A nanobody against a bacterial tetratricopeptide repeat-containing protein

The starting design was a 120-residue nanobody that sat across several helices and a loop of its target, a bacterial tetratricopeptide repeat-containing protein.

Target sequence: MKAELYINKASMQIKKCDIDGAVCSMKKVIEMNDDKVSNVQAHCFLGEYYFVNQNYTLAKEHLDYILEQQEELENEYDDLLNDEIINANALMELISKYSLA

Starting design: EVQVVESGGGLVQPGGSLRLSCAASGFDPDDKNIDFGWYRQAPGNQHERVAIISSGGSTRYPDSVKGRFTISRDNAKNTGYLQMNSLKSEDTAVYYCAAIRMGFNKKRYWGQGTQVTVSS

Folding the sequences together gives this model.
């Protein structure tokens, strides 16, 4: 099963306010490890989710997935993943600035 | 089924101009968050991004084409355009359009390419 199907499922779950379901679906995307675009999208969602829910240790783990490869993503995927890179940087800066994790 | 079709390539002299078109079809009519990108590949080289335009009209260009190439779009026709001016032999390549679905399920949809040859 393609990771894209789980991203689609997560999108529908969010529209129905089933956030726990969307988290599970995004974890399956990461588990499948099918492609870079799907993985970055899932890690970005989970990083945002854990940040909003004040689990900064888990948020940082997901955001680090993106930021550790930021140069590659900017070079190859800035047409697709620019927002994810920007969001990951912003959230990680807040975590660092306020020593949240 | 999403389809992306390029047109407008050809042979042109140095200093000349060409306008490429990128017709996209098969997207959900309610999906307003579609970007267009133009890319090129010369034989033996990797792809180079040469222009990106967002659904809101923001544009980006690498230094190699800035000031010479202009990307635009016609949302009513679901079509992106690349105006290429002051063409140089170095611009010779196959030019590819991508329609880019933004949002939760991001994906590039590639055209098959159109040849641009700049030669005297």
């Amino acid at each position: 099963m393609k990771a894209e199907l789980y991203i689609n499922k997560a999108s529908m779950q969010i529209k129905k306010c089933d956030i726990d379901g969307a988290v599970c679906s995004m974890k399956k995307v990461i588990e499948m490890n099918d492609d870079k675009v799907s993985n970055v999208q899932a890690h970005c969602f989970l990083g945002e989710y854990y940040f909003v829910n004040q689990n900064y240790t888990l948020a940082k783990e997901h955001l680090d997935y993106i930021l550790e490869q930021q140069e590659e993503l900017e070079n190859e995927y800035d047409d697709l993943l620019n927002d994810e890179i920007i969001n990951a940087n912003a959230l990680m800066e807040l975590i660092s600035k306020y020593s949240l994790a | 089924e999403v389809q992306v079709v390029e047109s407008g390539g050809g042979l042109v002299q140095p200093g000349g101009s060409l306008r490429l078109s990128c017709a996209a079809s098969g997207f959900d009519p309610d999906d307003k968050n579609i970007d267009f990108g133009w890319y090129r590949q010369a034989p033996g080289n990797q792809h180079e991004r040469v222009a990106i335009i967002s659904s809101g009209g923001s544009t980006r260009y690498p230094d190699s084409v800035k000031g010479r190439f202009t990307i635009s779009r016609d949302n009513a026709k679901n079509t992106g355009y690349l105006q290429m001016n002051s063409l140089k032999s170095e611009d010779t390549a196959v030019y590819y359009c991508a329609a880019i679905r933004m949002g939760f399920n991001k994906k590039r949809y590639w055209g098959q390419g159109t040849q641009v040859t700049v030669s005297s």

Numbering is sequential along each chain and follows no antibody scheme. All structures and effects described here came from computational prediction, and none was measured.

The target loop presented acidic Asp78 and Asp79 beside hydrophobic Leu80. The binder's framework Arg49 and CDR2 Arg60 formed salt bridges with Asp78, while its Tyr39, Ile52, Ile100 and Arg108 gathered around Asp79. The binder's CDR3 also reached the helices, where Lys106 paired with target Glu84, Arg101 paired with target Glu4, and Phe104 lay against target Ser11 and Ile14. This design served as the first running best.

Trial 1 made p.Asn33Arg + p.Asn105Pro, and the variant was predicted to be better able to bind the target. In CDR1, Asn33 had lacked a steady partner, whereas Arg33 formed a salt bridge with target Asp83. In CDR3, Pro105 gave up the asparagine's hydrogen bonds to target Glu4 and Asn8 and rested against Ile7 and Ser11. Binder Lys106 also gained a bridge to Asp83, while Arg101 lost its bridge to Glu4. Proline may have stiffened the loop in a useful shape, but neither mutation could be credited alone. Both were carried forward.

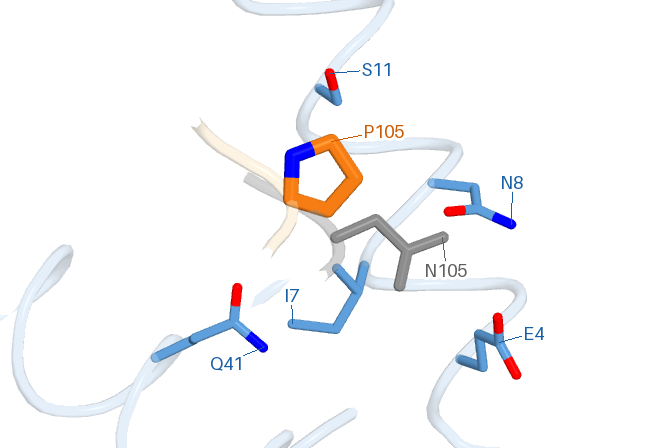
Close-up of p.Asn105Pro, with the old side chain in gray, the new one in orange, and target Glu4, Ile7, Asn8, Ser11 and Gln41 in blue. Here and below, any dashes link polar atoms that lie close in one sampled model; some don't hold up in repeat predictions, and the text doesn't count them.

Trial 2, p.Phe104Gln, was a large step backward from the running best in terms of predicted binding. The phenyl ring had by then covered target Ile7, Ser11, Ile14, Met26 and Gln41, and with glutamine the binder could not be placed reliably. Much of this patch is nonpolar, so a flexible, polar amide was probably a poor substitute for a broad ring.

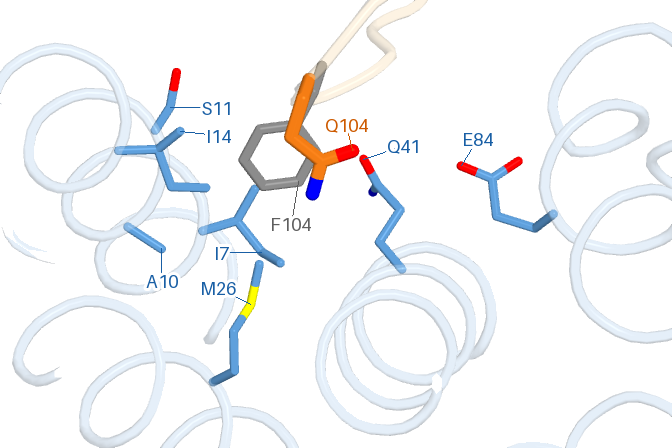
The p.Phe104Gln variant laid onto the earlier pose, near target Ile7, Ser11, Ile14, Met26 and Gln41.

With p.Lys106His in trial 3, the binder's modelled hold on the target loosened. Lysine had bridged to target Asp83 and Glu84, hydrogen-bonded to the backbone of Leu80, and lain along Gln41. The variant adopted a different pose, with His106 beside target Asn89, Met92 and Glu93. Histidine is shorter and mostly uncharged, so it probably could not anchor the loop at the original acidic site.

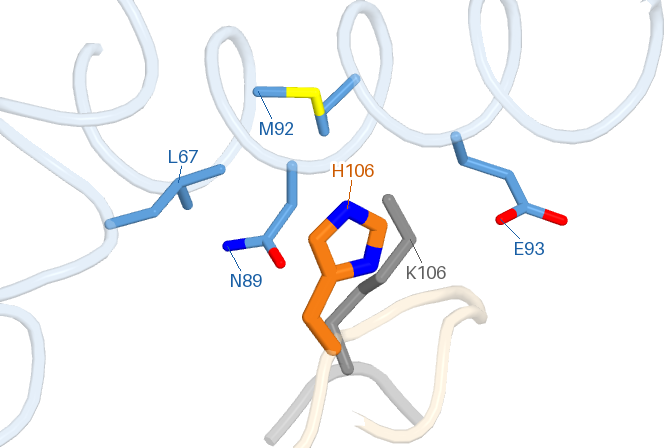
The p.Lys106His site near target Asn89, Met92 and Glu93, with the old binder laid onto the new pose.

In trial 4, p.Arg108Tyr greatly reduced predicted target engagement relative to the running best. Arginine had formed a salt bridge with target Asp79 while leaning on Leu80, and the variant had no dependable placement. Tyrosine can pack against a leucine but cannot balance an aspartate's charge, which suggested that the positive charge mattered here.

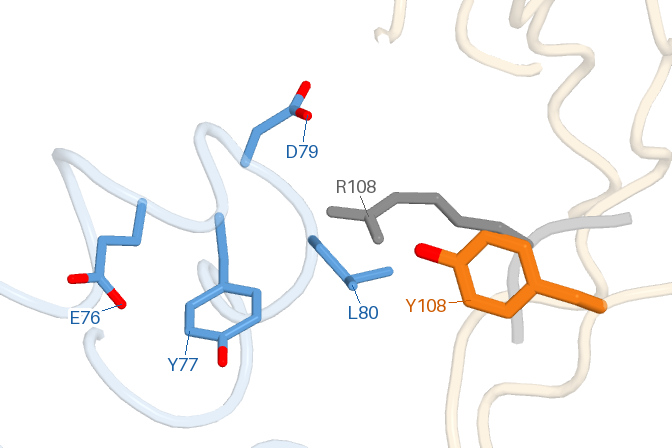
Close-up of p.Arg108Tyr with target Glu76, Tyr77, Asp79 and Leu80.

Trial 5 assessed p.Ile52Tyr, and the computed verdict was detrimental. Isoleucine had sat against target Asp79, which the larger tyrosine only grazed. Binder Tyr39 and Arg108 lost their polar links to Asp79, and Arg60 switched its salt bridge from target Asp78 to Asp79. The added bulk seems to have disturbed the surrounding network, showing how a mutation can act through its neighbours.

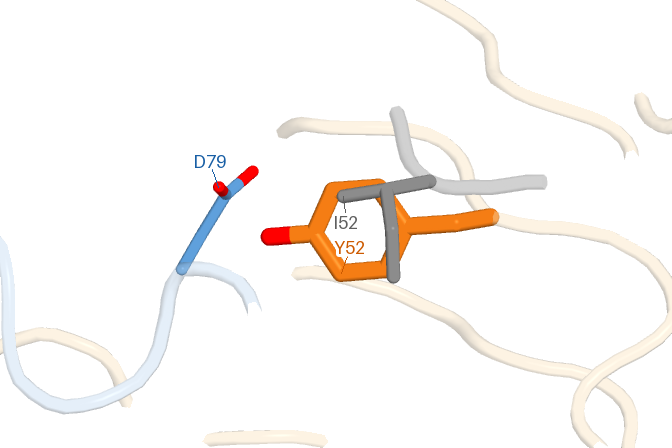
Close-up of p.Ile52Tyr with target Asp79.

The p.Met102Lys + p.Lys106Gln variant of trial 6 was expected to be far less able to bind. Both original residues had packed against target Leu80, and no trustworthy pose emerged without them. The pair put a charge at a hydrophobic contact and removed the charge facing target Asp83 and Glu84. Either change could have done the damage.

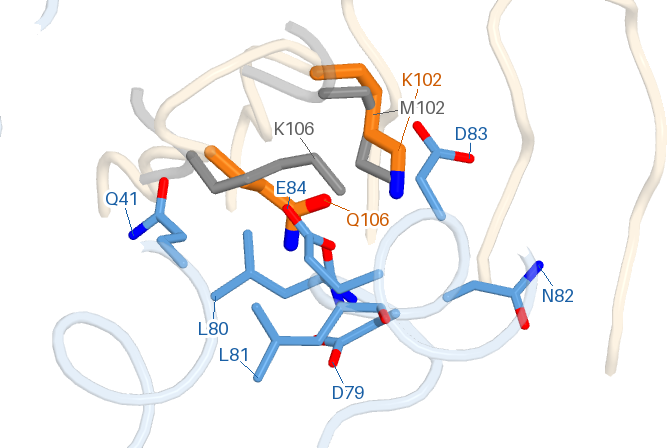
The p.Met102Lys + p.Lys106Gln variant laid onto the earlier pose, near target Gln41, Leu80, Asp83 and Glu84.

Trial 7 combined p.Phe104Arg + p.Lys106Arg, a major setback for predicted binding. The binder's position became uncertain, leaving no new contacts to interpret. Arginine at 104 would bring charge to the nonpolar patch around target Ile7 and Ile14. At 106 it kept the charge but replaced a compact amine with a wide guanidinium group. The harm from each could not be separated.

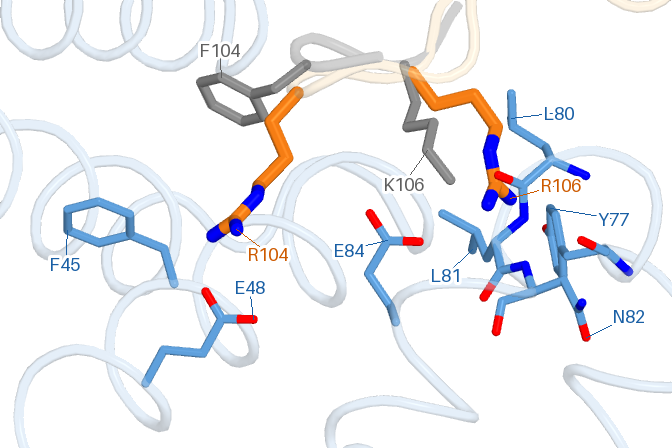
The p.Phe104Arg + p.Lys106Arg variant laid onto the earlier pose, near target Phe45, Glu48, Leu80 and Glu84.

With p.Ile100Tyr + p.Lys106Phe in trial 8, the predicted hold loosened sharply. Ile100 had only brushed target Asp79 and Leu80, whereas Lys106 had supplied salt bridges and a side-chain hydrogen bond that phenylalanine cannot make. No reliable complex was obtained. Losing the lysine was a plausible cause, although crowding by Tyr100 could also have contributed.

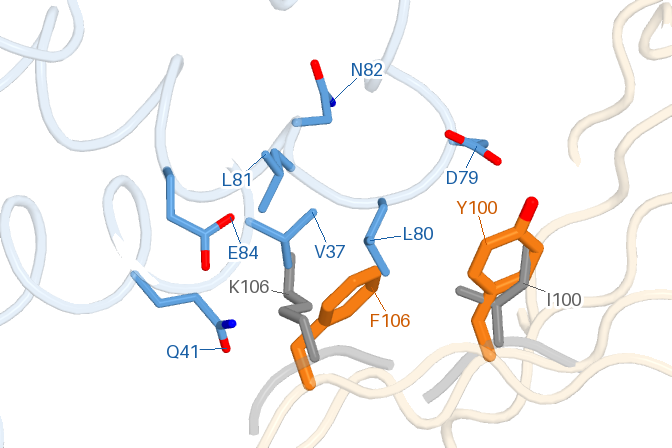
The p.Ile100Tyr + p.Lys106Phe variant laid onto the earlier pose, near target Gln41, Asp79, Leu80 and Glu84.

In trial 9, p.Ile100Arg left computed engagement comparable to the running best. Arg100 replaced a glancing contact with a salt bridge to target Asp79. However, binder Arg108 lost its own bridge to that residue, Tyr39 lost its hydrogen bond, and Asp35 came close with a like charge. The new arginine apparently displaced existing partners for no net gain, and it was not kept.

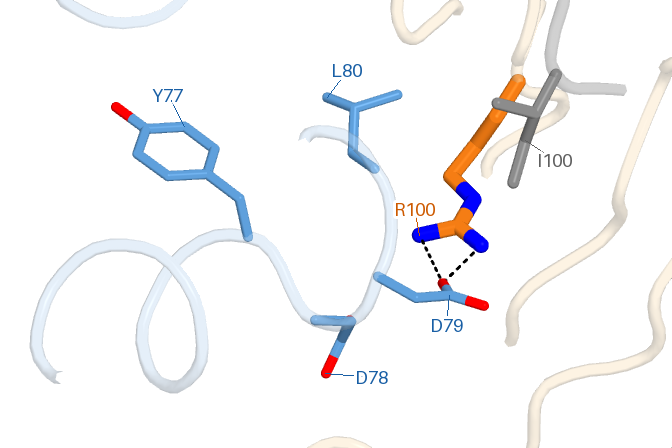
Close-up of p.Ile100Arg with target Tyr77, Asp78, Asp79 and Leu80.

Trial 10 assessed p.Ile100Leu, which was predicted to be beneficial. Leucine settled against target Asp79 and Leu80, where isoleucine had made little contact. Binder Arg60 regained a hydrogen bond to the backbone of target Asp78 that had been lost in trial 1, and Pro105 met target Glu4, though Phe104 drew away from target Met26. Leucine has the same size as isoleucine but branches farther from the backbone, which probably let it fit without displacing its polar neighbours. It joined the running best.

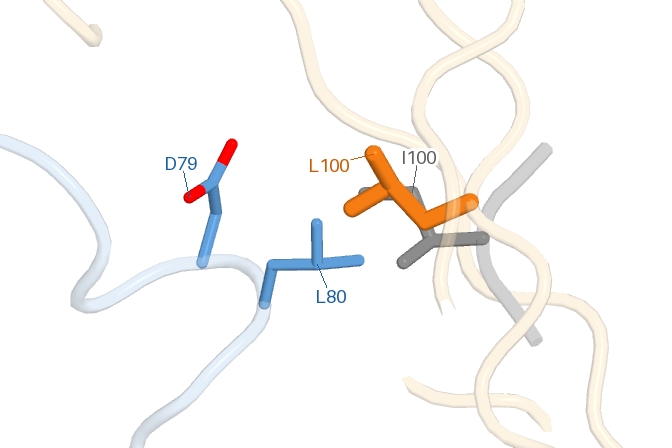
Close-up of p.Ile100Leu with target Asp79 and Leu80.

Trial 11 made p.Asp30Ser + p.Arg33Asp, leaving the binder about as able to bind as before in the prediction. Position 30 had no lasting target contact with either side chain. The salt bridges to target Asp83 from binder positions 33 and 106 both disappeared, so pairing with Asp83 appeared dispensable, unless Ser30 compensated in some unseen way. The running best kept Asp30 and Arg33.

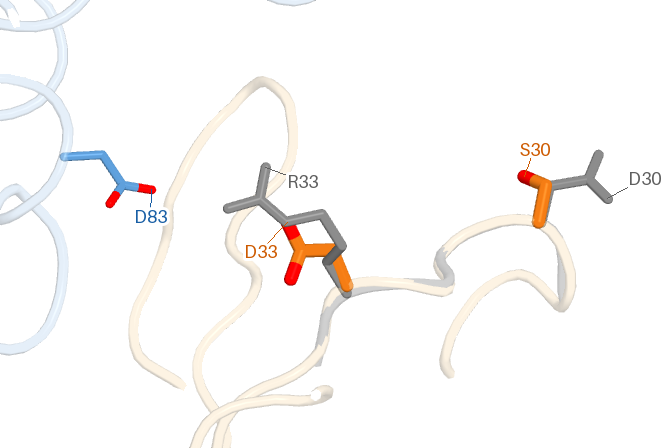
Close-up of p.Asp30Ser + p.Arg33Asp with target Asp83.

Trial 12, p.Arg101Met, was neither a gain nor a loss in terms of predicted binding. Both side chains merely skimmed target Leu80. Elsewhere, the backbone of binder Gly103 gained a hydrogen bond to target Gln41, and Lys106 lost its bridge to target Asp83. With its original link to Glu4 already gone, Arg101 probably had little to lose. The mutation was not carried forward.

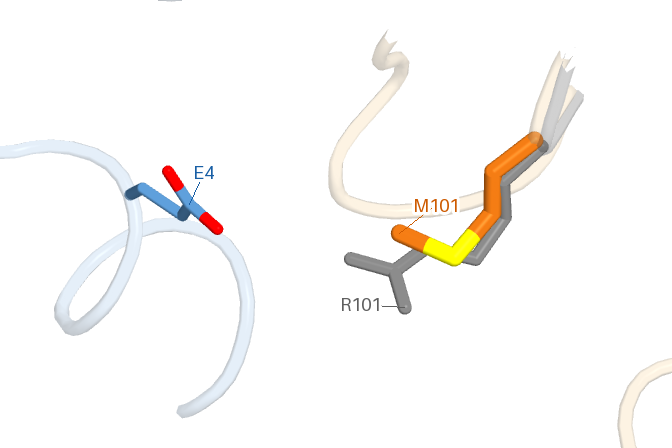
Close-up of p.Arg101Met with target Glu4.

With p.Phe104Ser in trial 13, the modelled hold loosened. Serine made a hydrogen bond to target Ser11 but gave up the ring's packing against Ile7, Ser11 and Gln41. Binder Lys107 also approached the like charge of target Lys2, and Arg60 lost its hydrogen bond to the Asp78 backbone. A hydrogen bond that water could equally supply was probably poor compensation for buried surface.

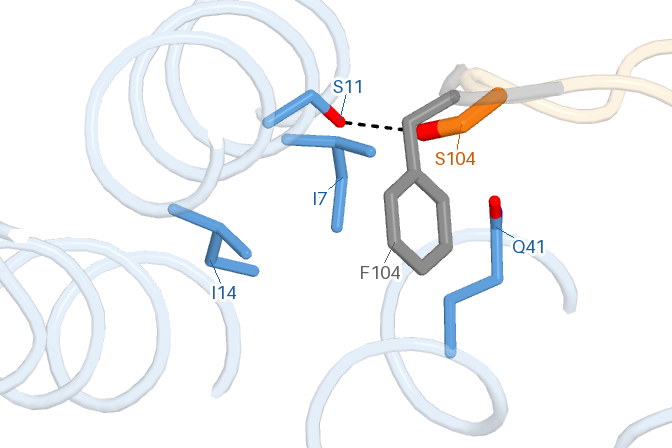
Close-up of p.Phe104Ser with target Ile7, Ser11, Ile14 and Gln41.

In trial 14, p.Phe104Tyr improved predicted engagement relative to the running best. Tyrosine kept the contacts with target Ile7, Ser11 and Gln41 and extended to Ile14 and Met26, which phenylalanine had reached in an earlier design. No hydrogen bond appeared for the hydroxyl, so the likelier explanation was fuller coverage of the patch by a slightly longer aromatic side chain. Tyr104 was carried forward.

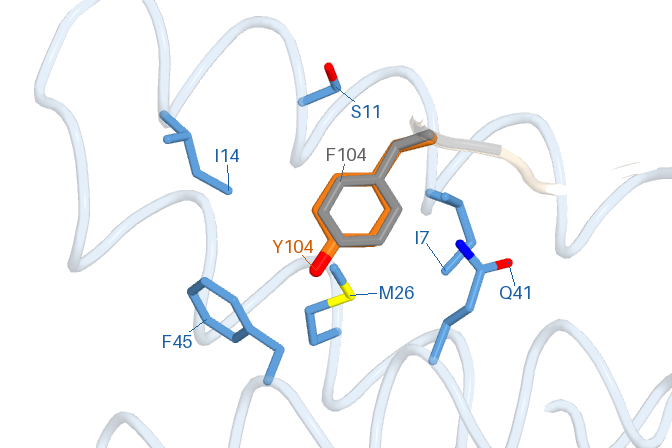
Close-up of p.Phe104Tyr with target Ile7, Ser11, Ile14, Met26, Gln41 and Phe45.

Trial 15 assessed p.Tyr104Lys, and the computed verdict was strongly detrimental. Lysine made only faint contact with target Ile7, Ser11 and Gln41 and left Ile14 and Met26 behind. At the acidic loop, binder Arg60 lost its hydrogen bond to the Asp78 backbone, and Arg108 came off Leu80. A long, thin, charged side chain apparently could not stand in for a flat ring.

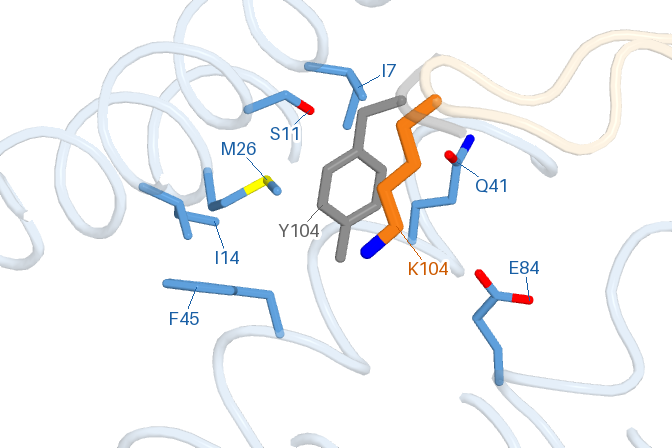
Close-up of p.Tyr104Lys with target Ile7, Ser11, Ile14, Met26 and Gln41.

The p.Lys107Val variant of trial 16 was predicted to be much less able to bind. Lysine had scarcely met target Glu4 and Leu80, while valine lay against Asn8 in a shifted pose. New contacts formed, including a salt bridge from binder Arg49 to target Asp79, but binder Tyr39, Arg60 and Met102 lost interactions with target Asp79, Asp78 and Leu80, respectively. The lysine's own contacts did not explain so large an effect. Valine, which branches next to the backbone, may have altered the shape of CDR3.

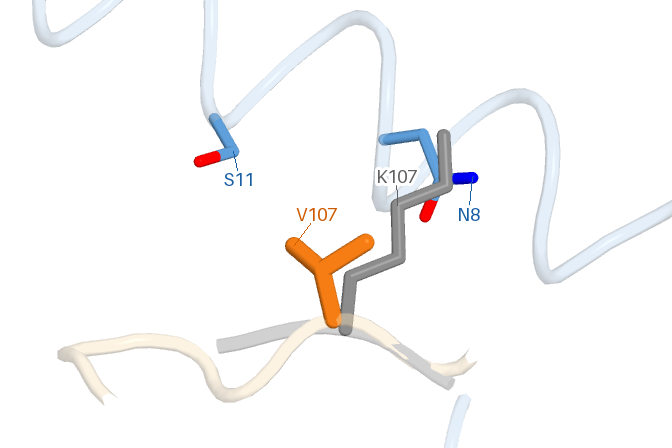
The p.Lys107Val site near target Asn8 and Ser11, with the old binder laid onto the new pose.

The best design overall came from trial 14 and carried p.Asn33Arg + p.Ile100Leu + p.Phe104Tyr + p.Asn105Pro. It was predicted to bind far better than the starting design, although confidence in its modelled interface was only moderate.

Final design: EVQVVESGGGLVQPGGSLRLSCAASGFDPDDKRIDFGWYRQAPGNQHERVAIISSGGSTRYPDSVKGRFTISRDNAKNTGYLQMNSLKSEDTAVYYCAALRMGYPKKRYWGQGTQVTVSS

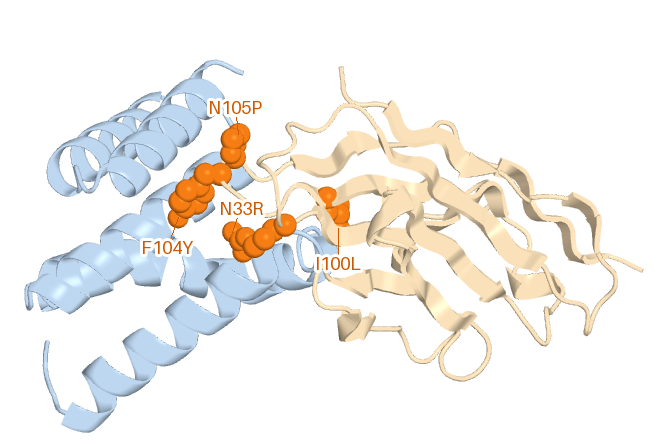
The whole final complex, with the target in pale blue, the binder in pale orange, and side chains that differ from the start as orange spheres.

The predictions favored a binder that covered both the target's helical patch and its acidic loop. On the patch formed by target Ile7, Ser11, Ile14, Met26 and Gln41, they favored an aromatic ring at binder position 104, preferably tyrosine. Pro105 packed alongside, although its contribution was never isolated. Among the acidic residues, they favored binder Lys106 facing target Glu84 and the Leu80 backbone, and Arg108 facing Asp79. Aliphatic side chains fitted beside these charges, with leucine at binder position 100 and isoleucine at 52. Binder Tyr39, Arg49, Arg60 and Met102 completed the contacts with the loop but were not tested individually, and positions 30, 33 and 101 appeared more tolerant.

The changes to avoid, according to these predictions, were small, amide or charged side chains at binder position 104, loss of the positive charge at 106 or 108, a bulky ring at 52, and valine at 107. Another positive charge beside target Asp79 brought no predicted benefit, whereas closer packing that preserved the existing polar network did.